# Designing a nanobody against TonB

The target is the energy transducer TonB from Erythrobacteraceae.

Target sequence: VPSGAMNCTVTLMRSAPLQRAPPPPPPSVPPTQAQPRNAAEWITTSDYRPSWVSREYTGTVTVSLNVGANGRVAGCNVTGGSAPQELKDASCRLIERRARFNAATRNGDDVAGTYTTSIRWQLPD

Starting nanobody, numbered sequentially: QVQLVESGGGLVQAEGSLRLSCLVSGDVPNVLYMGWYRQAPGKQREFVARIYLDGVTKYADSVRGRFTISKDNSKKTLYLQMGSLQPEDTAVYYCRLLSAESYWGQGTQVTVSS

Predicted starting complex, target first:
Amino acid sequence: VPSGAMNCTVTLMRSAPLQRAPPPPPPSVPPTQAQPRNAAEWITTSDYRPSWVSREYTGTVTVSLNVGANGRVAGCNVTGGSAPQELKDASCRLIERRARFNAATRNGDDVAGTYTTSIRWQLPD
Amino acid sequence: QVQLVESGGGLVQAEGSLRLSCLVSGDVPNVLYMGWYRQAPGKQREFVARIYLDGVTKYADSVRGRFTISKDNSKKTLYLQMGSLQPEDTAVYYCRLLSAESYWGQGTQVTVSS
């Protein structure tokens, strides 16, 4: 974790100047990791091109995603996998367009994060 | 709803020929391929032939050179021309259509007598 420092955040609906005591410490909220909301929709059988099907292209694509604070993918890098290069390239294009995340959080605030996963391209039984 | 209905099976003598048909009713988005499988009594269902959307065909070794798969998109019909039939070709033949889901017909019996 790059930041060990606690960020003090106080959210008030409306300031009430009736008190002179110092404000309480901000609540401690555990950080969370980026989590996909729609992983099953990133790549579907309709994304197979006919020539990929007839050549029986299959395999895995391992990707590292930069997930923005808005829950969208800001970058996609293929880091491995057994699939042919055309499937690797298609995987990043589809994920960048389609993936939606609950962003990572720190002190209750949405922040950028990374997410690593493997995608399996396989023909249905 | 999608239905596959096979026809053309029957009894034929060894070295004879049959043509199987499979009529597809309903609309199936994103077809990947169509094909034929067969199952003899007491055996597992096995691949026979398939034809991909781009027209490429593939055959099981046991039928290569004797069977020909084809399709007529205007009639929504898949065909299997079976020649030089042998008793070991006796089986129920099933039509399959593969998309996001796999669709199967009810099968048609082919019996090859010696």
């Amino acid at each position: 974790v790059p930041s060990g420092a606690m960020n003090c955040t106080v959210t008030l609906m409306r300031s009430a100047p009736l008190q002179r005591a110092p404000p309480p410490p901000p609540p401690s909220v555990p950080p969370t990791q980026a989590q996909p909301r729609n992983a099953a929709e990133w790549i579907t059988t309709s994304d197979y091109r006919p020539s990929w099907v007839s050549r029986e292209y299959t395999g895995t694509v391992t990707v590292s995603l930069n997930v923005g604070a808005n829950g969208r993918v800001a970058g996609c890098n293929v880091t491995g996998g057994s699939a042919p290069q055309e499937l690797k390239d298609a995987s990043c294009r589809l994920i960048e367009r389609r993936a939606r995340f609950n962003a990572a959080t720190r002190n209750g605030d949405d922040v950028a994060g990374t997410y690593t996963t493997s995608i399996r391209w396989q023909l249905p039984d | 709803q999608v239905q596959l209905v096979e026809s053309g099976g029957g009894l034929v003598q060894a070295e004879g020929s049959l043509r199987l048909s499979c009529l597809v009713s309903g609309d199936v988005p994103n077809v990947l391929y169509m094909g034929w499988y067969r199952q003899a009594p007491g055996k597992q269902r096995e691949f026979v032939a398939r034809i991909y959307l781009d027209g490429v065909t593939k055959y099981a070794d046991s039928v290569r050179g004797r069977f020909t798969i084809s399709k007529d998109n205007s009639k929504k019909t898949l065909y299997l021309q079976m020649g030089s039939l042998q008793p070991e070709d006796t089986a129920v033949y099933y039509c399959r259509l593969l998309s996001a889901e796999s669709y199967w017909g009810q099968g048609t019996q082919v019996t090859v007598s010696s």

All structures and outcomes here are model predictions, untested by experiment.

## 1. What does Y52→F/L53→T do?

In the nanobody's CDR2, Y52 rests against target V53 and S54 and hydrogen-bonds to E56, while L53 touches target P50.

Prediction: The pair is expected to hurt, and the starting design remains the current lead. The variant has no reliable docking position. Phenylalanine lacks the hydrogen-bonding hydroxyl and threonine offers less nonpolar surface, so either could be responsible.

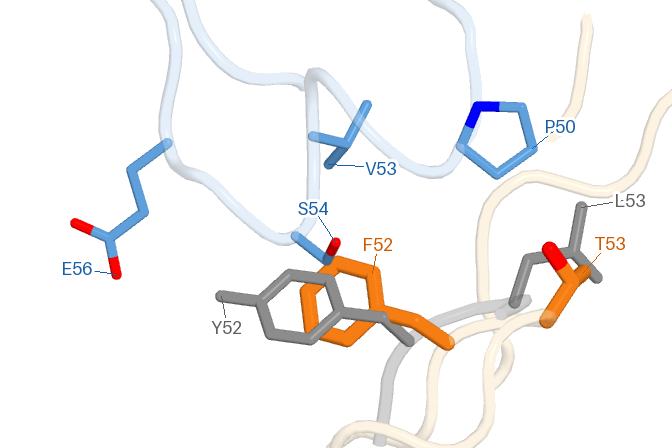
Y52→F/L53→T near target P50, V53, S54 and E56, with old side chains in gray, new ones in orange and target residues in blue. Only one of the repeated predictions is pictured each time, with dashes for its possible hydrogen bonds; the description keeps to bonds found in a majority of the models.

## 2. How does D54→N fare?

Binder D54, in CDR2, hydrogen-bonds to target S54. Asparagine has a similar shape but no charge.

Prediction: Binding is reduced in the model, which cannot settle on a complex. An amide can also hydrogen-bond, so the charged carboxylate itself may matter.

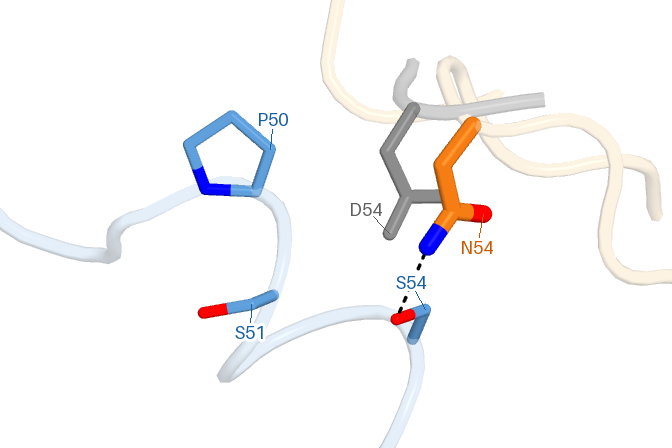
D54→N beside target P50, S51 and S54.

## 3. What happens with L98→F?

L98, in the binder's CDR3, lies against target P124. Phenylalanine swaps its branched side chain for a ring.

Prediction: This variant underperforms in silico and cannot be placed with confidence. Aromatic rings often pair well with proline, but this one may be too bulky for the space.

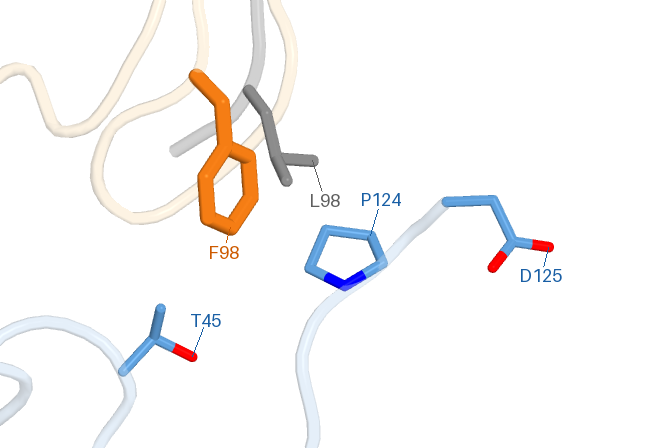
L98→F with target T45, P124 and D125.

## 4. What is the effect of Y52→R?

Arginine replaces the binder tyrosine that covers target V53 and S54 and hydrogen-bonds to E56.

Prediction: The substitution is predicted to be harmful. No dependable binding geometry emerges. Arginine could in principle pair with E56, but a flexible, charged chain is probably a poor stand-in for a ring lying against the target's helix.

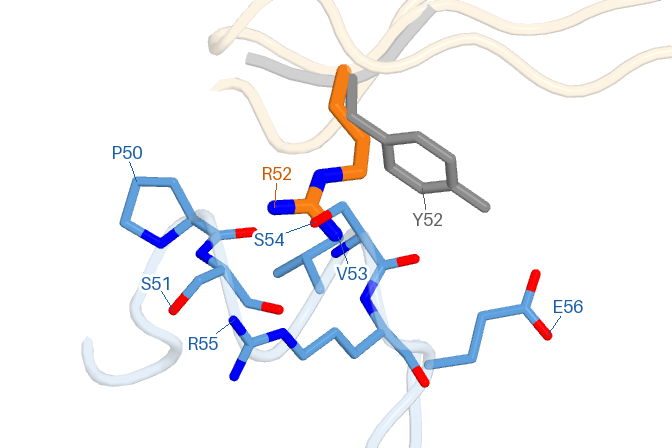
Y52→R laid onto the earlier design's pose, near target V53, S54 and E56.

## 5. Where does N30→Y/L98→A lead?

Binder N30, in CDR1, touches target S46, and L98 contacts target P124. One side chain grows while the other shrinks.

Prediction: The variant comes out far ahead in the prediction and becomes the current lead, carrying both substitutions forward. Y30 lies against target T45 and S46 and hydrogen-bonds to the backbone of Y48, while A98 only grazes P124. Binder L32 now also reaches target T45 and Y48, and binder Y33 gains a hydrogen bond to the P124 backbone.

The tyrosine may supply an anchor while the alanine lets CDR1 settle closer, though their contributions cannot be separated.

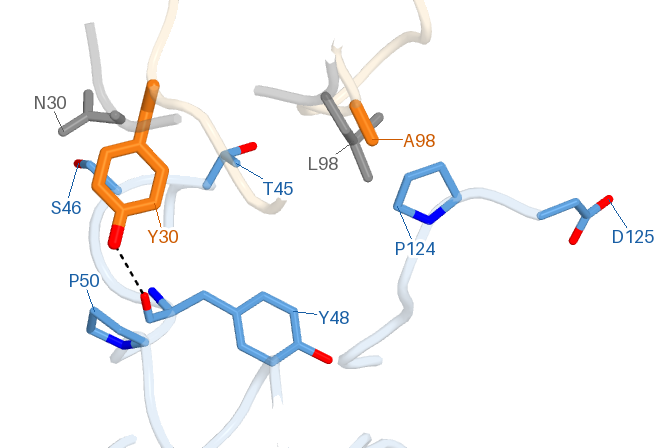
N30→Y/L98→A with target T45, S46, Y48 and P124.

## 6. What does R96→H do?

R96, in the binder's CDR3, hydrogen-bonds to the backbone of D125, the last residue of the target chain.

Prediction: Predicted binding is sharply reduced, and the complex becomes uncertain. Histidine is shorter and mostly neutral, so it probably lacks both the reach and the charge to engage this acidic end.

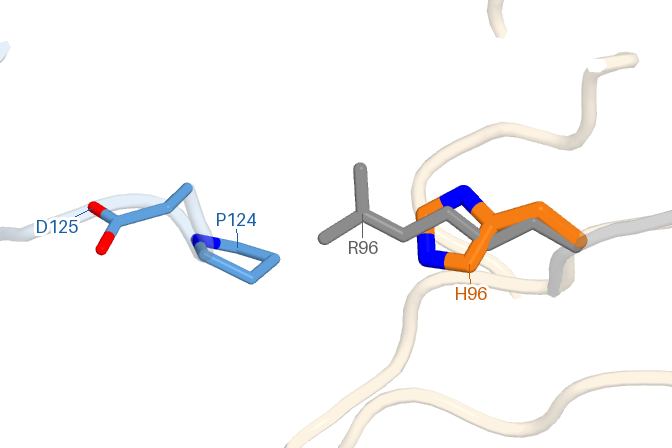
R96→H laid onto the earlier design's pose, beside target P124 and D125.

## 7. How does K58→R/S99→I fare?

Binder K58, in CDR2, forms a salt bridge with target E56. S99, in CDR3, only brushes target T45 and P124.

Prediction: The pair falls far behind the current lead in silico. R58 keeps the salt bridge, I99 skims P124, and binder Y33 gains a hydrogen bond to the D125 backbone, but the nanobody shifts on the target. Added bulk at either site might cause that shift; the contacts alone do not explain the size of the loss.

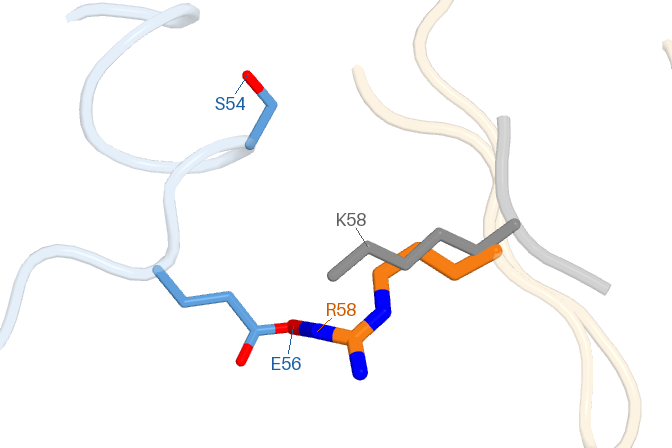
K58→R with target S54 and E56.

## 8. What happens with Y33→F?

Y33, in the binder's CDR1, hydrogen-bonds to the backbone of target P124. Phenylalanine keeps the ring and drops the hydroxyl.

Prediction: The substitution is expected to help, and this variant becomes the current lead. F33 gives up the hydrogen bond and sits against P124 instead. Nonpolar contact with the proline may be worth more than a hydrogen bond whose partners must first shed water.

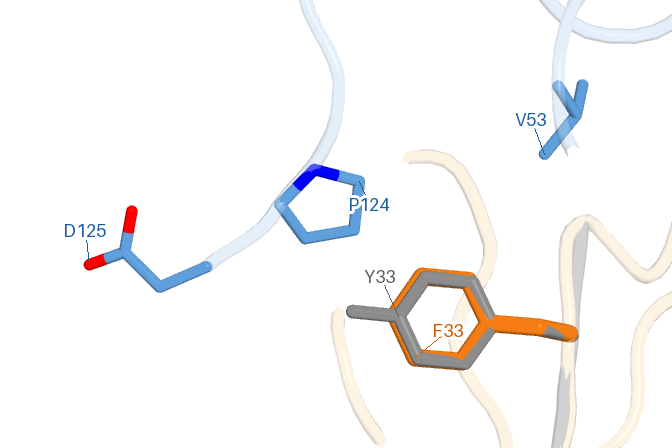
Y33→F near target V53, P124 and D125.

## 9. What is the effect of S99→T?

Binder S99 has only glancing contact with target T45 and P124. Threonine adds a methyl group.

Prediction: Predicted binding is essentially unchanged, and the current lead keeps its serine. T99 just brushes P124, suggesting that a small change at this fringe position has little to act on.

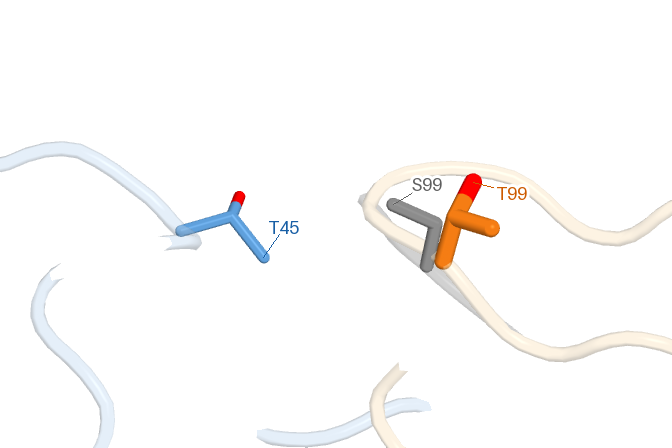
S99→T beside target T45.

## 10. Where does L32→R/Y52→E lead?

L32, in the binder's CDR1, nestles among target T45, Y48, V53, L123 and P124. Binder Y52 contacts target V53 and S54 and hydrogen-bonds to E56.

Prediction: The variant underperforms badly in silico, with no trustworthy docking position. Arginine brings charge into a largely nonpolar patch, while glutamate removes a ring and could repel target E56. Either might account for the loss.

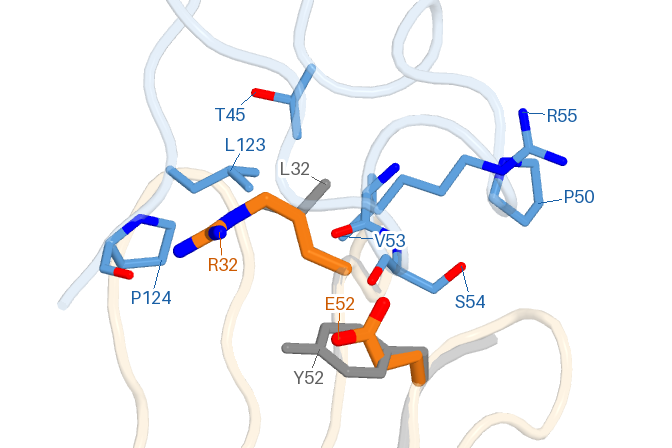
L32→R/Y52→E laid onto the earlier design's pose, among target T45, V53, S54, L123 and P124.

## 11. What does D54→P do?

In the current lead, binder D54 touches target P50 as well as hydrogen-bonding to S54.

Prediction: Proline is expected to hurt a great deal, and the model finds no convincing complex. Removing the carboxylate eliminates that hydrogen bond, and the rigid ring may also distort the CDR2 turn.

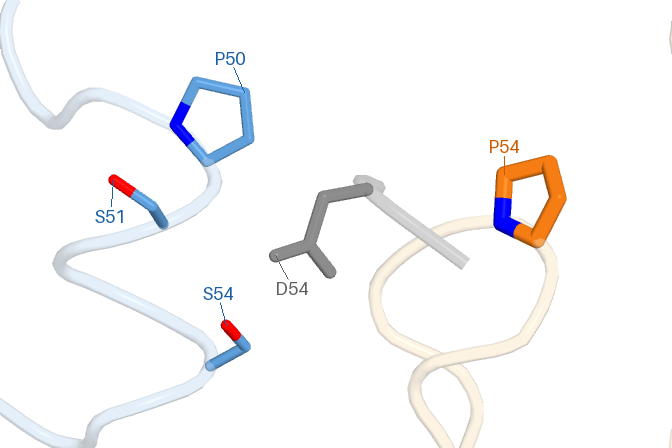
D54→P laid onto the earlier design's pose, near target P50, S51 and S54.

## 12. How does L32→M fare?

Methionine, nonpolar but unbranched, replaces the binder leucine surrounded by target T45, Y48, V53, L123 and P124.

Prediction: It comes out behind in the prediction. M32 keeps the other contacts but loses target L123, while binder A98 now meets P124. Leucine's branched shape probably fills this site better, so being nonpolar may not be enough.

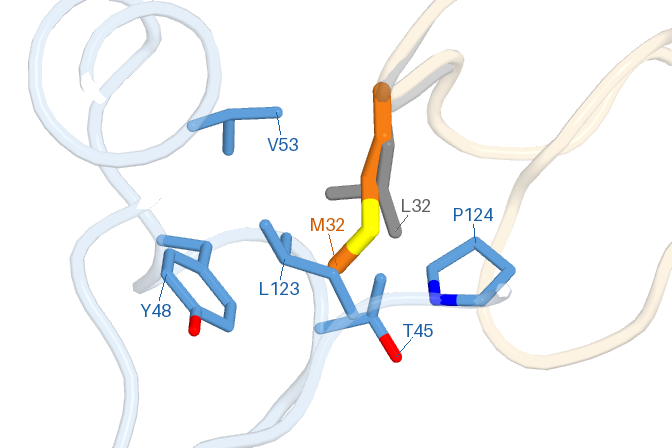
L32→M among target T45, Y48, V53, L123 and P124.

## 13. What happens with Y30→R?

Binder Y30 lies against target T45 and S46 and hydrogen-bonds to the Y48 backbone.

Prediction: Arginine is predicted to be very harmful. R30 still touches S46 and hydrogen-bonds to the backbones of T45 and Y48, but it no longer packs against T45, and binder L32 loses contact with target Y48. Hydrogen bonds apparently cannot replace the ring's broad surface.

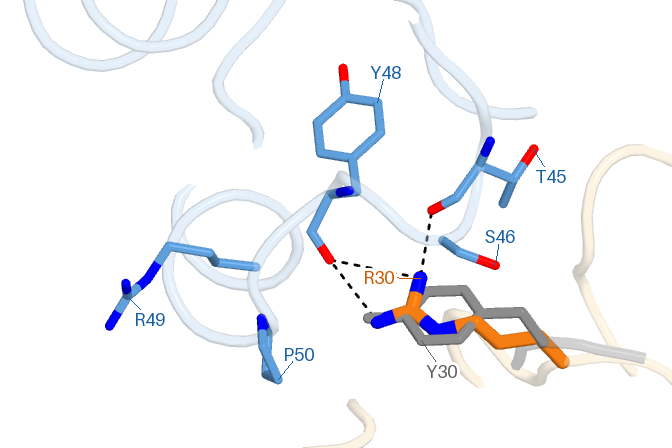
Y30→R with target T45, S46 and Y48.

## 14. What is the effect of Y30→D?

Short, acidic aspartate replaces the same binder tyrosine, which spans target T45, S46 and the Y48 backbone.

Prediction: Predicted binding is greatly reduced, leaving the nanobody's placement unresolved. Aspartate offers little packing surface, and its carboxylate cannot donate a hydrogen bond. With both charges faring poorly, the lost ring is a plausible common cause.

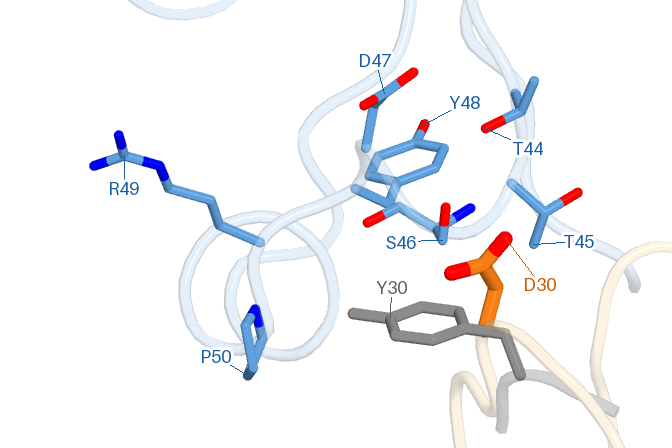
Y30→D laid onto the earlier design's pose, near target T45, S46, D47 and Y48.

## 15. Where does D54→K lead?

Lysine lengthens the side chain and reverses the charge where binder D54 meets target P50 and S54.

Prediction: The variant lands far behind in the prediction, without a credible bound arrangement. Like the asparagine and proline results, this suggests that the site depends on a compact carboxylate accepting a hydrogen bond from target S54.

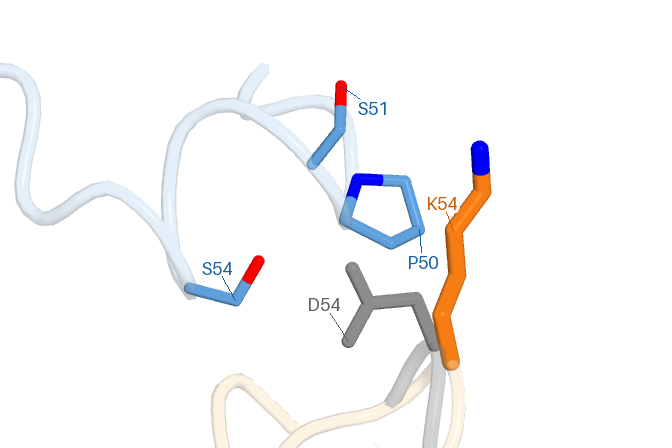
D54→K laid onto the earlier design's pose, beside target P50, S51 and S54.

## 16. What does R50→M/D54→Y do?

In the current lead, R50 of the binder's CDR2 hydrogen-bonds to the backbone of target D125. Binder D54 contacts target P50 and S54.

Prediction: Together they are expected to hurt severely, and no well-defined complex forms in the model. Methionine cannot replace arginine's hydrogen bond, and tyrosine removes the carboxylate. Since other substitutions at 54 are predicted to hurt on their own, the cost of R50→M remains unknown.

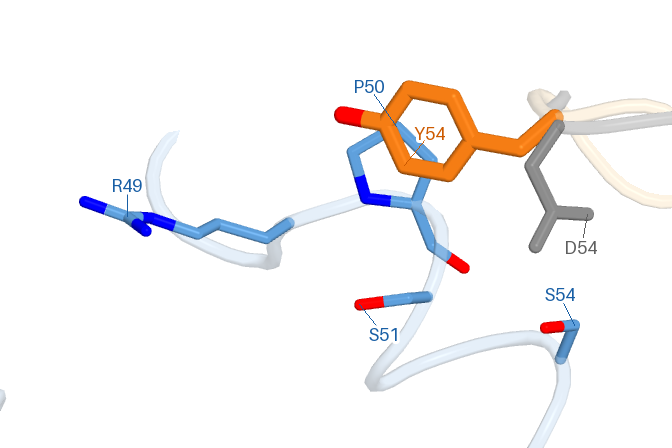
D54→Y laid onto the earlier design's pose, near target R49, P50, S51 and S54.

## 17. How does L53→M fare?

Binder L53 rests against target P50. Methionine offers a longer, more flexible nonpolar chain.

Prediction: This variant outperforms the current lead in silico and takes its place. M53 contacts the same proline. It may mold better to the ring, although the contacts do not reveal the reason for the gain.

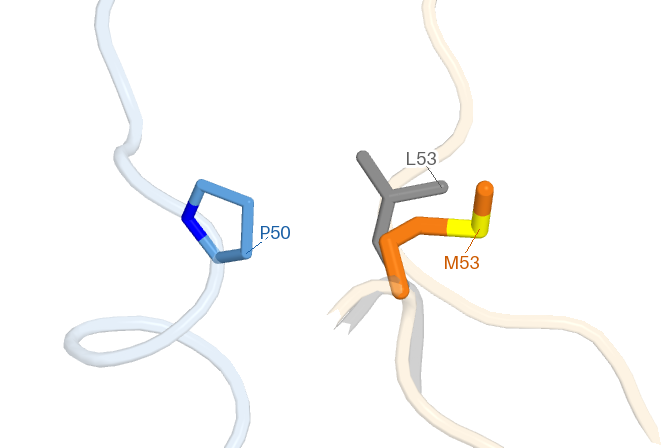
L53→M beside target P50.

## What this target wants from a binder

The best design overall carries N30→Y/Y33→F/L53→M/L98→A. It comes out far ahead of the starting nanobody in the prediction, with a confidently modelled interface.

Final sequence: QVQLVESGGGLVQAEGSLRLSCLVSGDVPYVLFMGWYRQAPGKQREFVARIYMDGVTKYADSVRGRFTISKDNSKKTLYLQMGSLQPEDTAVYYCRLASAESYWGQGTQVTVSS

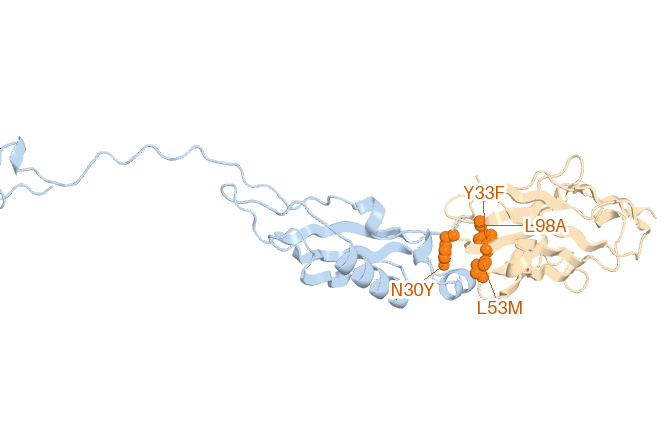
The final complex, with the target in pale blue, the binder in pale orange and side chains that differ from the start as orange spheres.

In CDR1, the predictions favor close packing: tyrosine at 30 against target T45, S46 and the Y48 backbone, leucine at 32 in the largely nonpolar patch around target V53, L123 and P124, and phenylalanine at 33 against P124.

In CDR2, they favor tyrosine at 52 over target V53 and S54, methionine at 53 against target P50, and aspartate at 54 hydrogen-bonding to target S54. Binder V56 also contacts that serine but was never varied.

Arginines hold the target's acidic end in the final model: binder R50 hydrogen-bonds to the D125 backbone, and R96 forms a salt bridge with D125. A small residue seems to suit binder position 98, though alanine was only introduced alongside Y30.

The predictions argue against charged replacements for the binder's tyrosines at 30 and 52, reshaping L32, replacing D54, shortening R96 or putting a bulky ring at 98. Across this surface, they tend to favor a snug fit over extra hydrogen bonds.